Q: The target is a helix-turn-helix transcriptional regulator from Lacticaseibacillus.

Target sequence: MVRDEVISLRENAGFTQAQLGEQLGISAVHVRKIEKGTRNPSKDLTERYVIFFGLPADEIFPDIYEKLIDTKRITSKHNPDQREEAVK

Starting antibody Fv: VH: EVQLVQSGAEVKKPGASVKVSCKASGYSPYAPRIHWVRQAPGQGLEWIGYINTVYGFTTYRRKFQGRVTMTADTSTSTVYMELSSLRSEDTAVYYCARGGDDGRNHSLAYWGQGTLVTVSS VL: DVQVTQSPSSLSASVGDRVTITCRSSQSLLRKSGRNKLSWYLHKPGKAPQLLIYEASNRASGVPDRFSGSGSGTDFTLTISSLQPEDFATYYCQQSVNGRLTFGQGTKVEIK

In silico complex, binder last:
């Protein structure tokens, strides 16, 4: 549930939840809920995370996105939170 | 075509500062990080830090903290690295570099031509 | 900081030889996503470095298929299957597991 990867990325970059929220245009509470796993980021917000951290979405949110190994099978919609983002 | 074009060679005295520019052709919101890497004579590659040109924050290697400043002018697509309190061991070729357009900003696919900075009395 | 160490520091080889260079990390470079945050570069005097391999095993665009990367976690290998005249250079591994970069000390591949 708790998204340790994105928490670690934020902390290693030296940002509080409030400071990251300011950068991404969302509230500190919104950042906290994403990090606790009680809220999923939208596609647009995910792209802002990607640009902010300089990492692909599956590295930031490995519970939501999968690294493509066989693109046809891995990208199918198995989870209601599944995203349409192209890998690479 | 991605190109990074750096300013010309500099000769400085100890204690001075140097400011090297890096002009990027084109803009990519998915590769906003410009890294700086140097190589002193007879030495390996050494990472200095980066600037995120979309969000405007920097990360510096600890040994350079307090001596390096990176800035960006988005209107000219130019990044600057300023190194202060120069010493002879700062003599090196300084490179700017960035990642590819695929969101992997820490694998440096594109490099500037390098700028020789010589620090001598 | 995460340290990476290359072996050997230098080697002599002939055109056509198979060359193997190793890179060892002080910490795992494997992220929860399954990505290994390790890149390989080629560097010749007077030229900018050239990215060869990213995420341990992926060739960068335009890199010949004689270059391959392998390994995971803490131990990584760059292999040149048949050394060409243009491959005499210094090779560097580079980690980025926490968004801060560290280069290995380099491996110089010299003509024999």
């Amino acid at each position: 549930m708790v998204r340790d990867e994105v928490i670690s990325l934020r902390e290693n970059a030296g940002f509080t939840q409030a400071q990251l929220g300011e950068q991404l245009g969302i509230s500190a509470v919104h950042v906290r809920k994403i990090e606790k796993g009680t809220r999923n980021p939208s596609k647009d917000l995910t792209e802002r995370y990607v640009i902010f951290f300089g990492l692909p979405a599956d590295e930031i949110f490995p519970d939501i996105y999968e690294k493509l190994i066989d693109t046809k099978r891995i990208t199918s919609k198995h989870n209601p939170d599944q995203r349409e983002e192209a890998v690479k | 075509e991605v190109q990074l074009v750096q300013s010309g060679a500099e000769v400085k005295k100890p204690g001075a500062s140097v400011k090297v520019s890096c002009k990027a052709s084109g803009y990519s919101p998915y590769a906003p990080r410009i890294h700086w890497v140097r190589q002193a004579p007879g030495q390996g590659l050494e990472w200095i830090g980066y600037i995120n040109t979309v969000y405007g924050f920097t990360t510096y290697r600890r040994k350079f903290q307090g001596r390096v400043t990176m800035t960006a002018d988005t209107s000219t697509s130019t990044v600057y690295m300023e190194l202060s309190s120069l010493r002879s061991e700062d003599t090196a070729v300084y490179y700017c570099a960035r990642g590819g357009d695929d969101g992997r900003n820490h694998s440096l696919a594109y490099w500037g031509q390098g700028t020789l900075v010589t620090v001598s009395s | 900081d995460v340290q990476v160490t290359q072996s050997p520091s230098s080697l002599s080889a002939s055109v056509g030889d198979r060359v193997t260079i190793t890179c060892r990390s002080s910490q795992s470079l494997l992220r929860k996503s399954g990505r290994n945050k390790l890149s390989w570069y080629l560097h010749k005097p007077g030229k900018a470095p050239q990215l060869l391999i990213y995420e341990a095993s992926n060739r960068a665009s335009g890199v010949p298929d004689r270059f391959s990367g392998s390994g995971s976690g803490t131990d990584f290998t760059l292999t040149i299957s048949s050394l060409q005249p243009e491959d005499f250079a210094t090779y560097y591994c580079q980690q980025s597991v926490n968004g801060r970069l560290t280069f290995g000390q380099g491996t110089k591949v010299e003509i024999k």

A: Every structure and binding effect discussed here is computed rather than measured.

Q: Numbering each chain sequentially, with H: for heavy, L: for light and no prefix for the target, what do H:Thr58Ser and H:Ser107Ile do?

A: Predicted binding is improved, and this candidate becomes the working design, the base for further edits until something outranks it. H:Ser107 has no steady contact, whereas the hydrophobic isoleucine rests against Ile74. H:58 stays out of contact with either side chain. The pose also shifts, so neither edit can take sole credit.

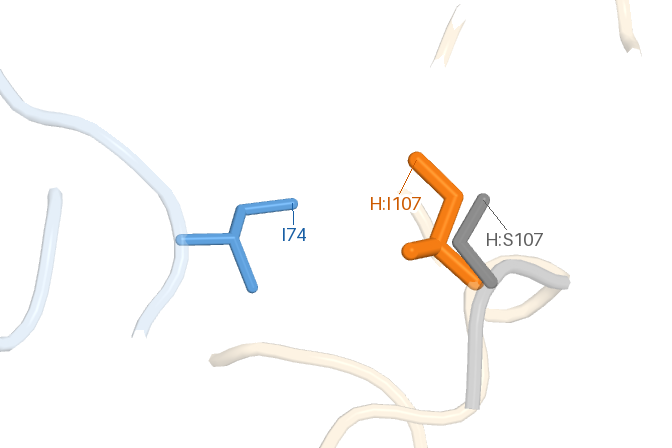
H:Ser107Ile beside Ile74, with the old binder laid onto the new pose, the old side chain gray, the new one orange and target residues blue. The close-ups each come from a single predicted structure, whose polar contacts are dashed; the text follows the consensus of the predictions, so the two can differ.

Q: What about L:Ser61Thr?

A: Predicted binding is unchanged. The serine in CDR-L2 forms backbone-to-backbone hydrogen bonds with Ile74 and Ser76, while threonine only grazes Arg73, Thr75 and Ser76. Those bonds apparently contribute little.

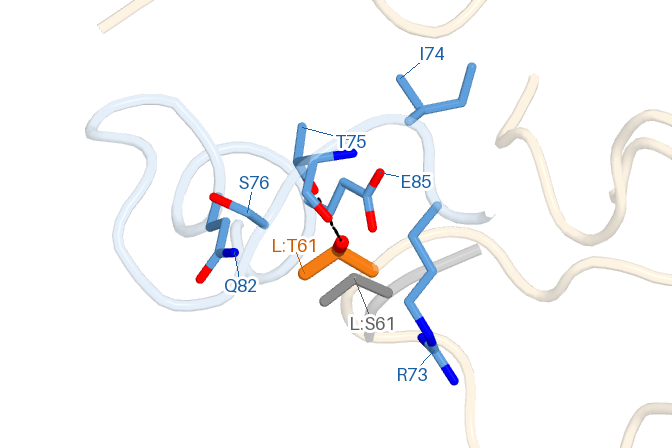
L:Ser61Thr with Arg73, Ile74, Thr75 and Ser76.

Q: How do H:Phe57Tyr, H:Tyr110Thr and L:Ser33Phe fare together?

A: They rank level with the working design. H:Tyr57 adds a hydrogen bond to the Phe52 backbone, and H:110 remains marginal. L:Phe33 exchanges serine's contact with Glu59 for Asp58, Pro62, Glu66 and Ile69, while nearby L:Arg31 loses its bonds to Glu59. Gains and losses may cancel.

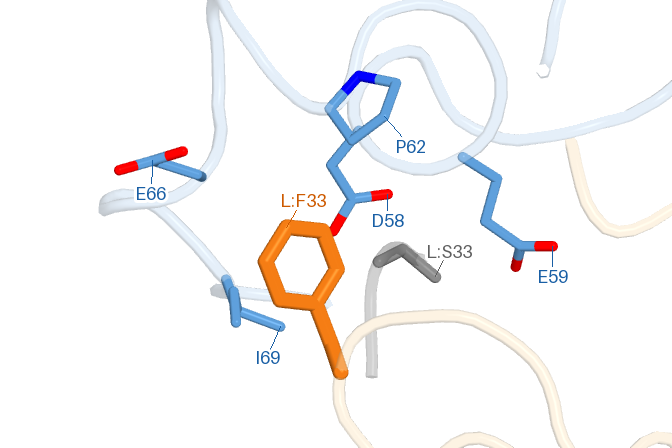
L:Ser33Phe among Asp58, Glu59, Pro62, Glu66 and Ile69.

Q: And H:Tyr27Val, H:His106Tyr and L:Arg31His?

A: Computed binding holds steady. H:27 has no lasting contact, and either ring at H:106 lies against Leu55. L:His31 touches Glu59 but lacks arginine's salt bridges to Glu5 and Glu59. Its neighbour L:Lys32 picks up a salt bridge to Glu5, which may compensate.

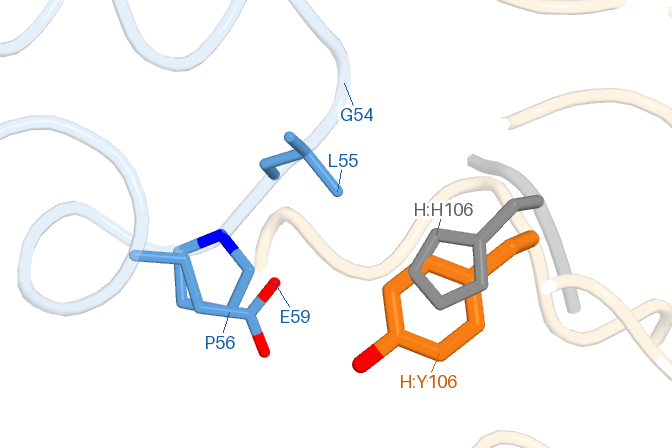
H:His106Tyr near Gly54, Leu55, Pro56 and Glu59.

Q: What happens with L:Lys37Tyr alone?

A: The predicted effect is neutral. Lysine's salt bridge to Glu59 gives way to a hydrogen bond, and the tyrosine lies against Leu55 as well as Glu59. The added packing may offset the missing charge and the contacts lost elsewhere in CDR-L1.

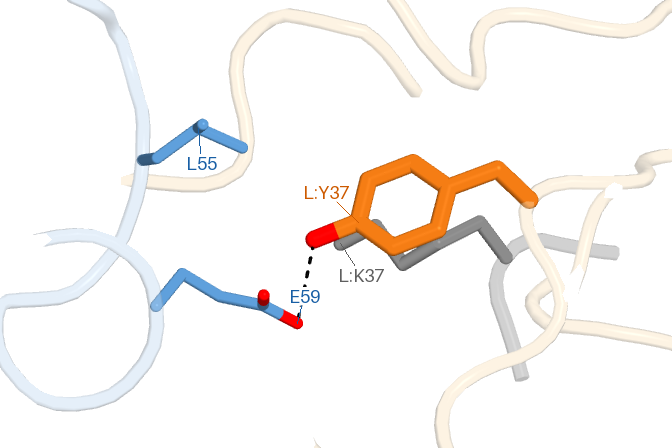
L:Lys37Tyr beside Leu55 and Glu59.

Q: What does H:Ala109Leu do?

A: The candidate ranks about the same. This CDR-H3 alanine only brushes Ile74, Thr75 and Lys77. With leucine, the pose shifts and the larger side chain finds no steady partner, suggesting that the position is peripheral.

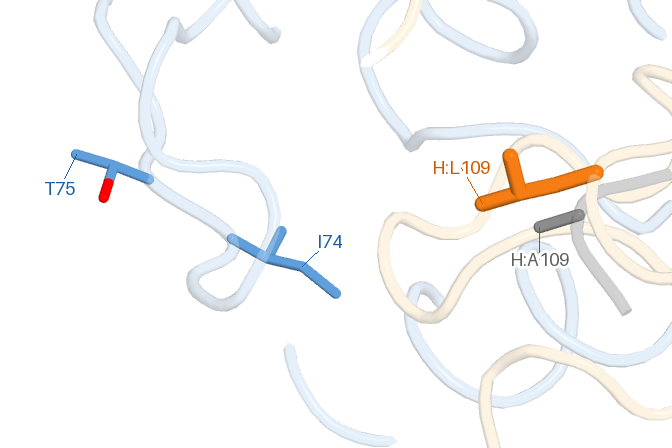
H:Ala109Leu with Ile74 and Thr75.

Q: How about H:Gly99Glu with H:Asp102Glu?

A: This pair underperforms in silico. H:Asp102 touches Ile74, but the longer glutamate does not, and H:99 has no steady contact either way. The pose moves, and H:Gly103 loses its backbone hydrogen bond with Leu55. The edits may disturb the shape of CDR-H3, though their effects cannot be separated.

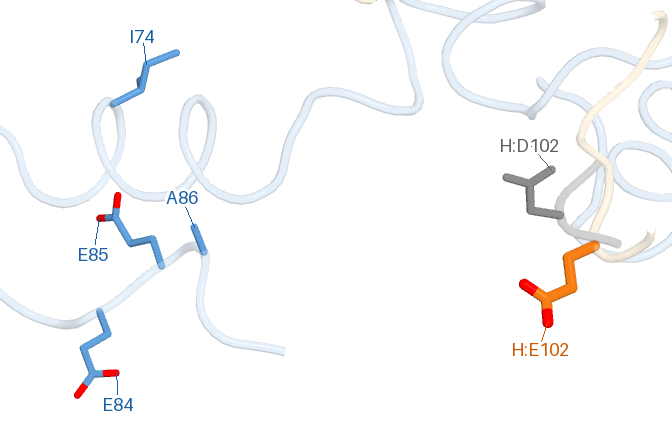
H:Asp102Glu with Ile74, Glu84, Glu85 and Ala86.

Q: What comes of L:Arg31Phe and L:Asn98Thr?

A: Computed binding goes down. Phenylalanine lies against Leu55 and Glu59 but cannot reproduce arginine's salt bridges to Glu5 and Glu59. L:98 gives up only a faint touch on Asn12, so removing a positive charge from beside this acidic patch seems the likelier cause.

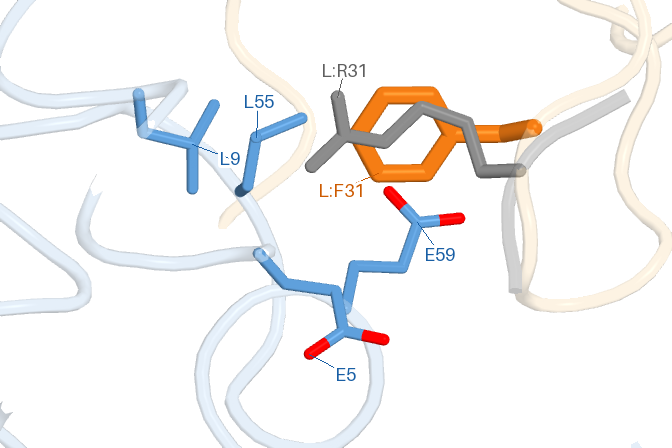
L:Arg31Phe among Glu5, Leu9, Leu55 and Glu59.

Q: And H:Phe57Tyr on its own?

A: It ranks better and joins the working design. The ring in CDR-H2 still sits against Phe15 and Phe52, and the tyrosine adds a hydrogen bond to the Phe52 backbone. L:Arg100 also gains a bond to the Asn12 backbone. Adding polar contacts while preserving aromatic packing plausibly explains the gain.

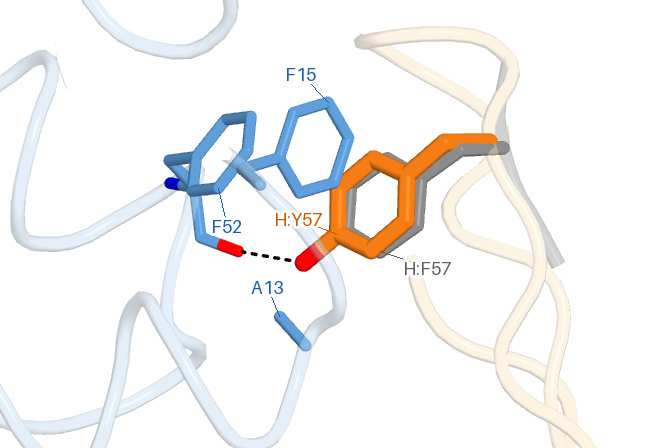
H:Phe57Tyr beside Ala13, Phe15 and Phe52.

Q: What is the effect of H:Tyr55Phe?

A: Predicted binding is essentially unchanged, so tyrosine stays. Phenylalanine loses the hydrogen bond to the Arg48 backbone but still nestles against Gln23, Leu24, Ile51 and Phe52. On this largely hydrophobic surface, the ring appears to matter more than its hydroxyl.

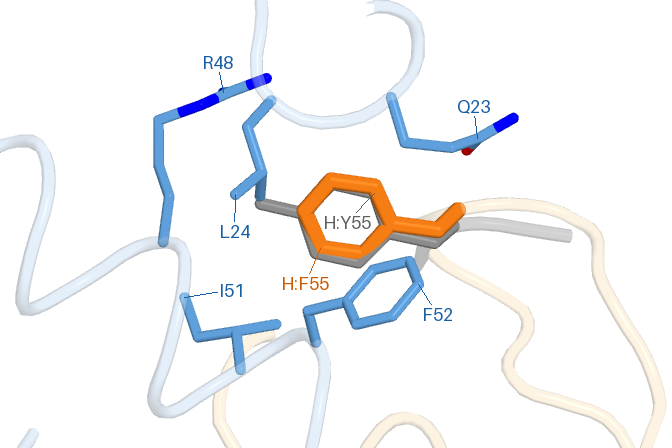
H:Tyr55Phe with Gln23, Leu24, Arg48, Ile51 and Phe52.

Q: How do H:Ile107Val and L:Arg31Tyr compare with the working design?

A: Predicted binding is sharply reduced. H:Ile107 has no steady contact in the current working design, and neither does valine. L:Tyr31 merely skims Glu5, giving up arginine's salt bridges to Glu5 and Glu59, while L:Ser33 also lets go of Glu59. A loosened CDR-L1 is the probable cause, although the edits are not isolated.

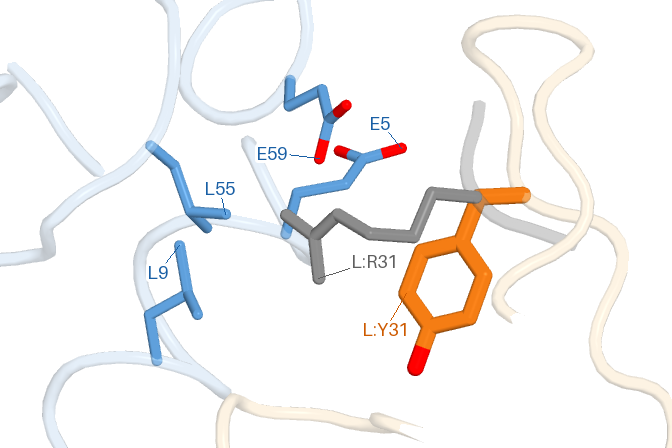
L:Arg31Tyr with Glu5, Leu9, Leu55 and Glu59.

Q: What about H:Arg33Leu, H:Tyr57Phe and H:His106Asn?

A: This candidate outperforms the working design in silico and replaces it. H:Leu33 rests on Gly54, whereas arginine bonds to the backbone of Phe52 and Phe53. H:57 returns to phenylalanine and loses its bond to Phe52, and H:Asn106 trades histidine's bond to the Phe53 backbone for a light touch on Leu55. Elsewhere, H:Thr59 and H:Asn105 gain hydrogen bonds to the backbone of Ala13 and Gly54, respectively, and L:Arg31 reaches Leu9. The interface may settle better overall, but no single edit can be credited.

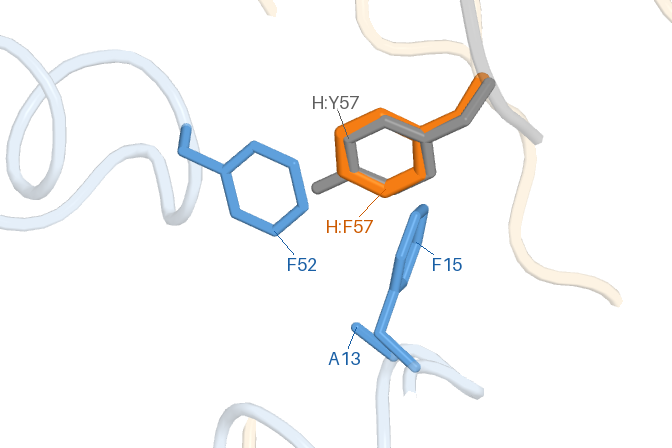
H:Tyr57Phe beside Ala13, Phe15 and Phe52.

Q: What do H:Tyr30Met and L:Lys32Tyr do?

A: Computed binding stays about level. H:Met30 grazes Val50 and Ile51, where tyrosine has no steady contact. L:Tyr32 loses lysine's salt bridge to Asp4 but keeps the backbone hydrogen bond to Glu5 and the contact with Pro62, so the charge here seems dispensable.

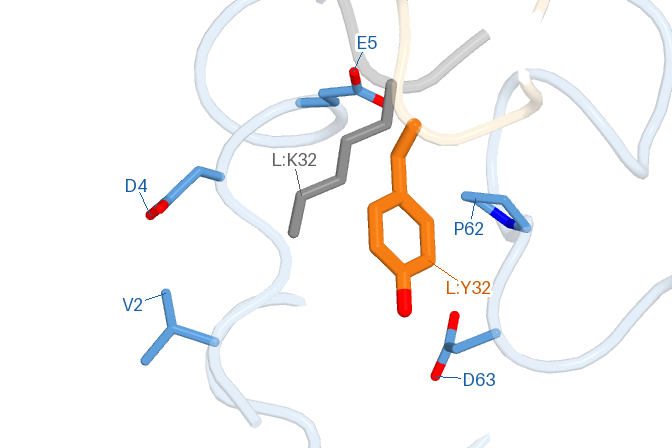
L:Lys32Tyr near Asp4, Glu5 and Pro62.

Q: And H:Arg104Ala, L:Lys32Arg and L:Lys37Tyr together?

A: The predicted effect is negative. Alanine at H:104 retains little of arginine's packing against Pro56. L:Arg32 forms its salt bridge with Glu5 instead of Asp4, and L:Tyr37 replaces the salt bridge to Glu59 with a hydrogen bond. Since L:Lys37Tyr alone is neutral in an earlier working design, the lost Pro56 packing is a reasonable suspect, though the edits may interact.

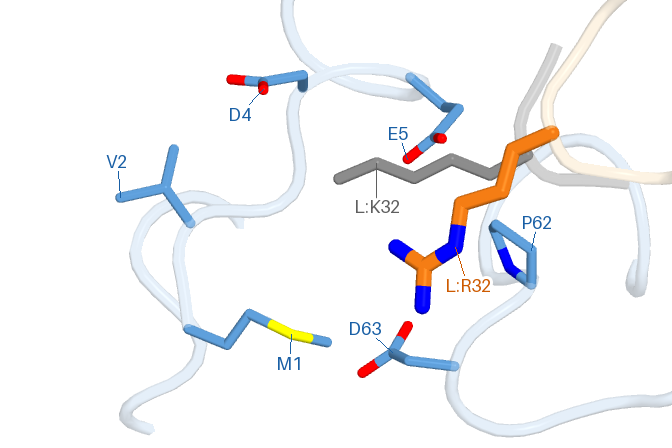
L:Lys32Arg near Asp4, Glu5 and Pro62.

Q: How does H:Tyr55Val with L:Arg35Asn fare?

A: It ranks far worse. Valine reaches only Phe52, abandoning tyrosine's contacts with Gln23, Leu24, Arg48 and Ile51. L:Asn35 hydrogen-bonds to Glu59 and Lys67 but lacks arginine's salt bridges to Asp58 and Glu59. Both the smaller hydrophobic surface and the lost charge could contribute.

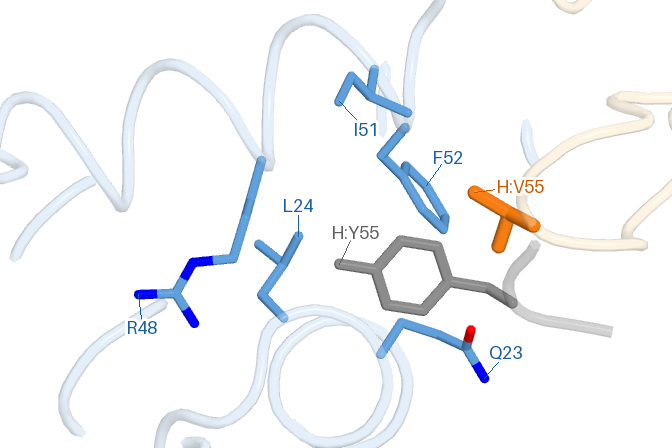
H:Tyr55Val with Gln23, Leu24, Arg48, Ile51 and Phe52.

Q: What happens with H:Pro32Ser, H:Asn106Ile and L:Arg35His?

A: The ranking hardly moves. H:Ser32 keeps proline's contact with Ile51 and adds a hydrogen bond to its backbone, while H:106 loses a faint touch on Leu55. L:His35 still meets Lys67 and hydrogen-bonds to Glu59, without arginine's salt bridges. Those bridges may be expendable or compensated here, which hints that H:Tyr55Val drives the previous candidate's drop.

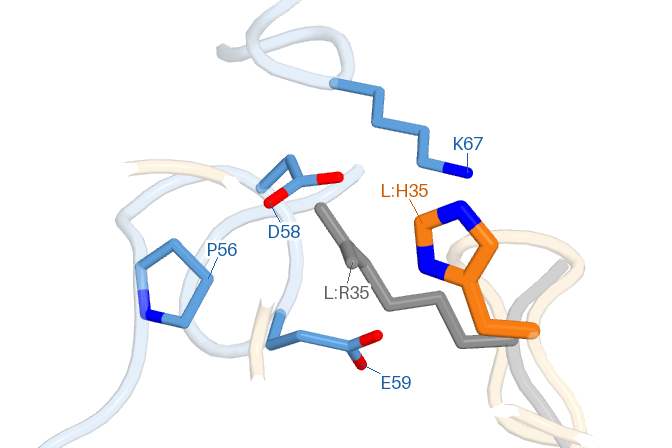
L:Arg35His among Pro56, Asp58, Glu59 and Lys67.

Q: What does H:Tyr30Arg do?

A: Predicted binding is unchanged. Arginine forms a salt bridge with Glu47, where tyrosine has no steady partner, and L:Arg31 loses its packing against Glu59. The new charge pair may only just repay the cost of shedding water and ordering a flexible side chain.

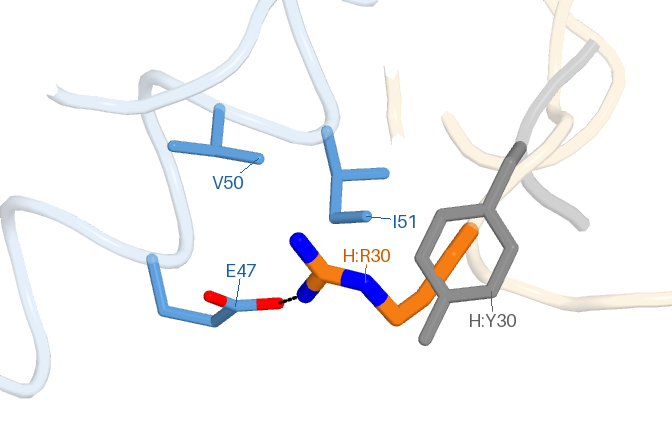
H:Tyr30Arg with Glu47, Val50 and Ile51.

Q: And H:Tyr55Asp?

A: Computed binding falls steeply. The complex cannot be modelled reliably, so no contacts can be assigned to the aspartate. A short, charged side chain is presumably a poor substitute for a ring that covers Leu24, Ile51 and Phe52, consistent with the phenylalanine and valine candidates.

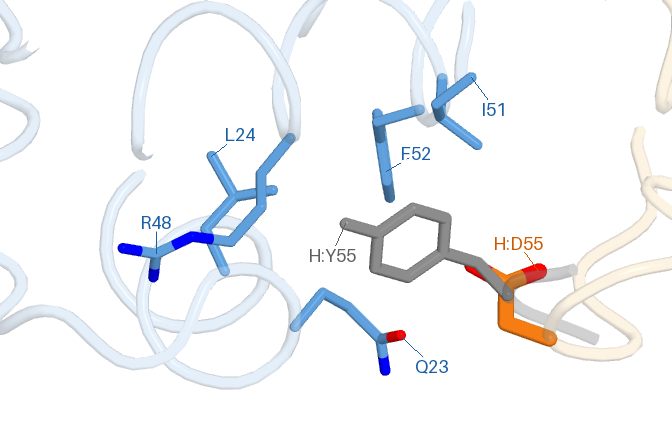
H:Tyr55Asp laid onto the earlier design's pose, with Gln23, Leu24, Arg48, Ile51 and Phe52.

Q: Which design ranks best overall?

A: It is the working design carrying H:Arg33Leu, H:Thr58Ser, H:His106Asn and H:Ser107Ile, with H:57 back at phenylalanine and the light chain unaltered. It ranks far better than the start, and its interface is predicted with confidence.

Its sequence is: VH: EVQLVQSGAEVKKPGASVKVSCKASGYSPYAPLIHWVRQAPGQGLEWIGYINTVYGFSTYRRKFQGRVTMTADTSTSTVYMELSSLRSEDTAVYYCARGGDDGRNNILAYWGQGTLVTVSS VL: DVQVTQSPSSLSASVGDRVTITCRSSQSLLRKSGRNKLSWYLHKPGKAPQLLIYEASNRASGVPDRFSGSGSGTDFTLTISSLQPEDFATYYCQQSVNGRLTFGQGTKVEIK

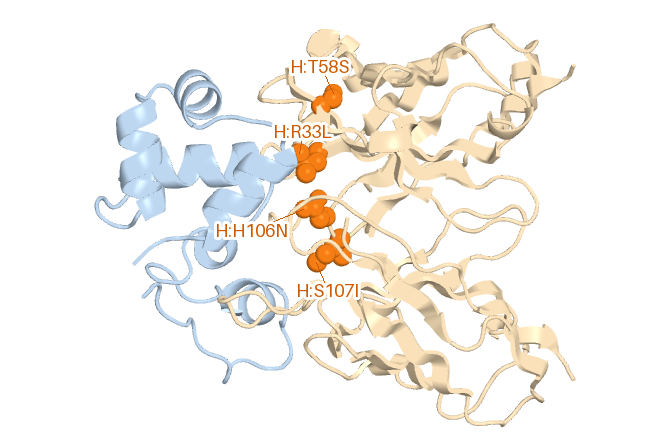
The whole final complex, with the target pale blue, the binder pale orange and side chains that differ from the start as orange spheres.

Q: What does this target want from a binder?

A: The predictions favor aromatic rings in CDR-H2 against the hydrophobic patch of Phe15, Leu24, Ile51 and Phe52. Tyrosine or phenylalanine serves at H:55. At H:57, tyrosine ranks better as a lone edit, though the best design has phenylalanine.

They also favor a positively charged CDR-L1 facing Glu5, Asp58 and Glu59, especially arginine at L:31. Histidine is tolerated there in one combination, and L:32, L:35 and L:37 each accept an uncharged replacement that keeps a hydrogen bond in at least one candidate. Along the target loop from Gly54 to Pro56, the best design uses packing from H:Leu33 and H:Arg104 and backbone bonding from H:Asn105.

The predictions argue against aspartate at H:55 and, less certainly because the edits come in groups, against valine there, phenylalanine or tyrosine at L:31, alanine at H:104, and paired glutamates at H:99 and H:102. An extra contact at the rim, as from H:30, appears to matter less than preserving the aromatic packing and the charge pairing of L:Arg31.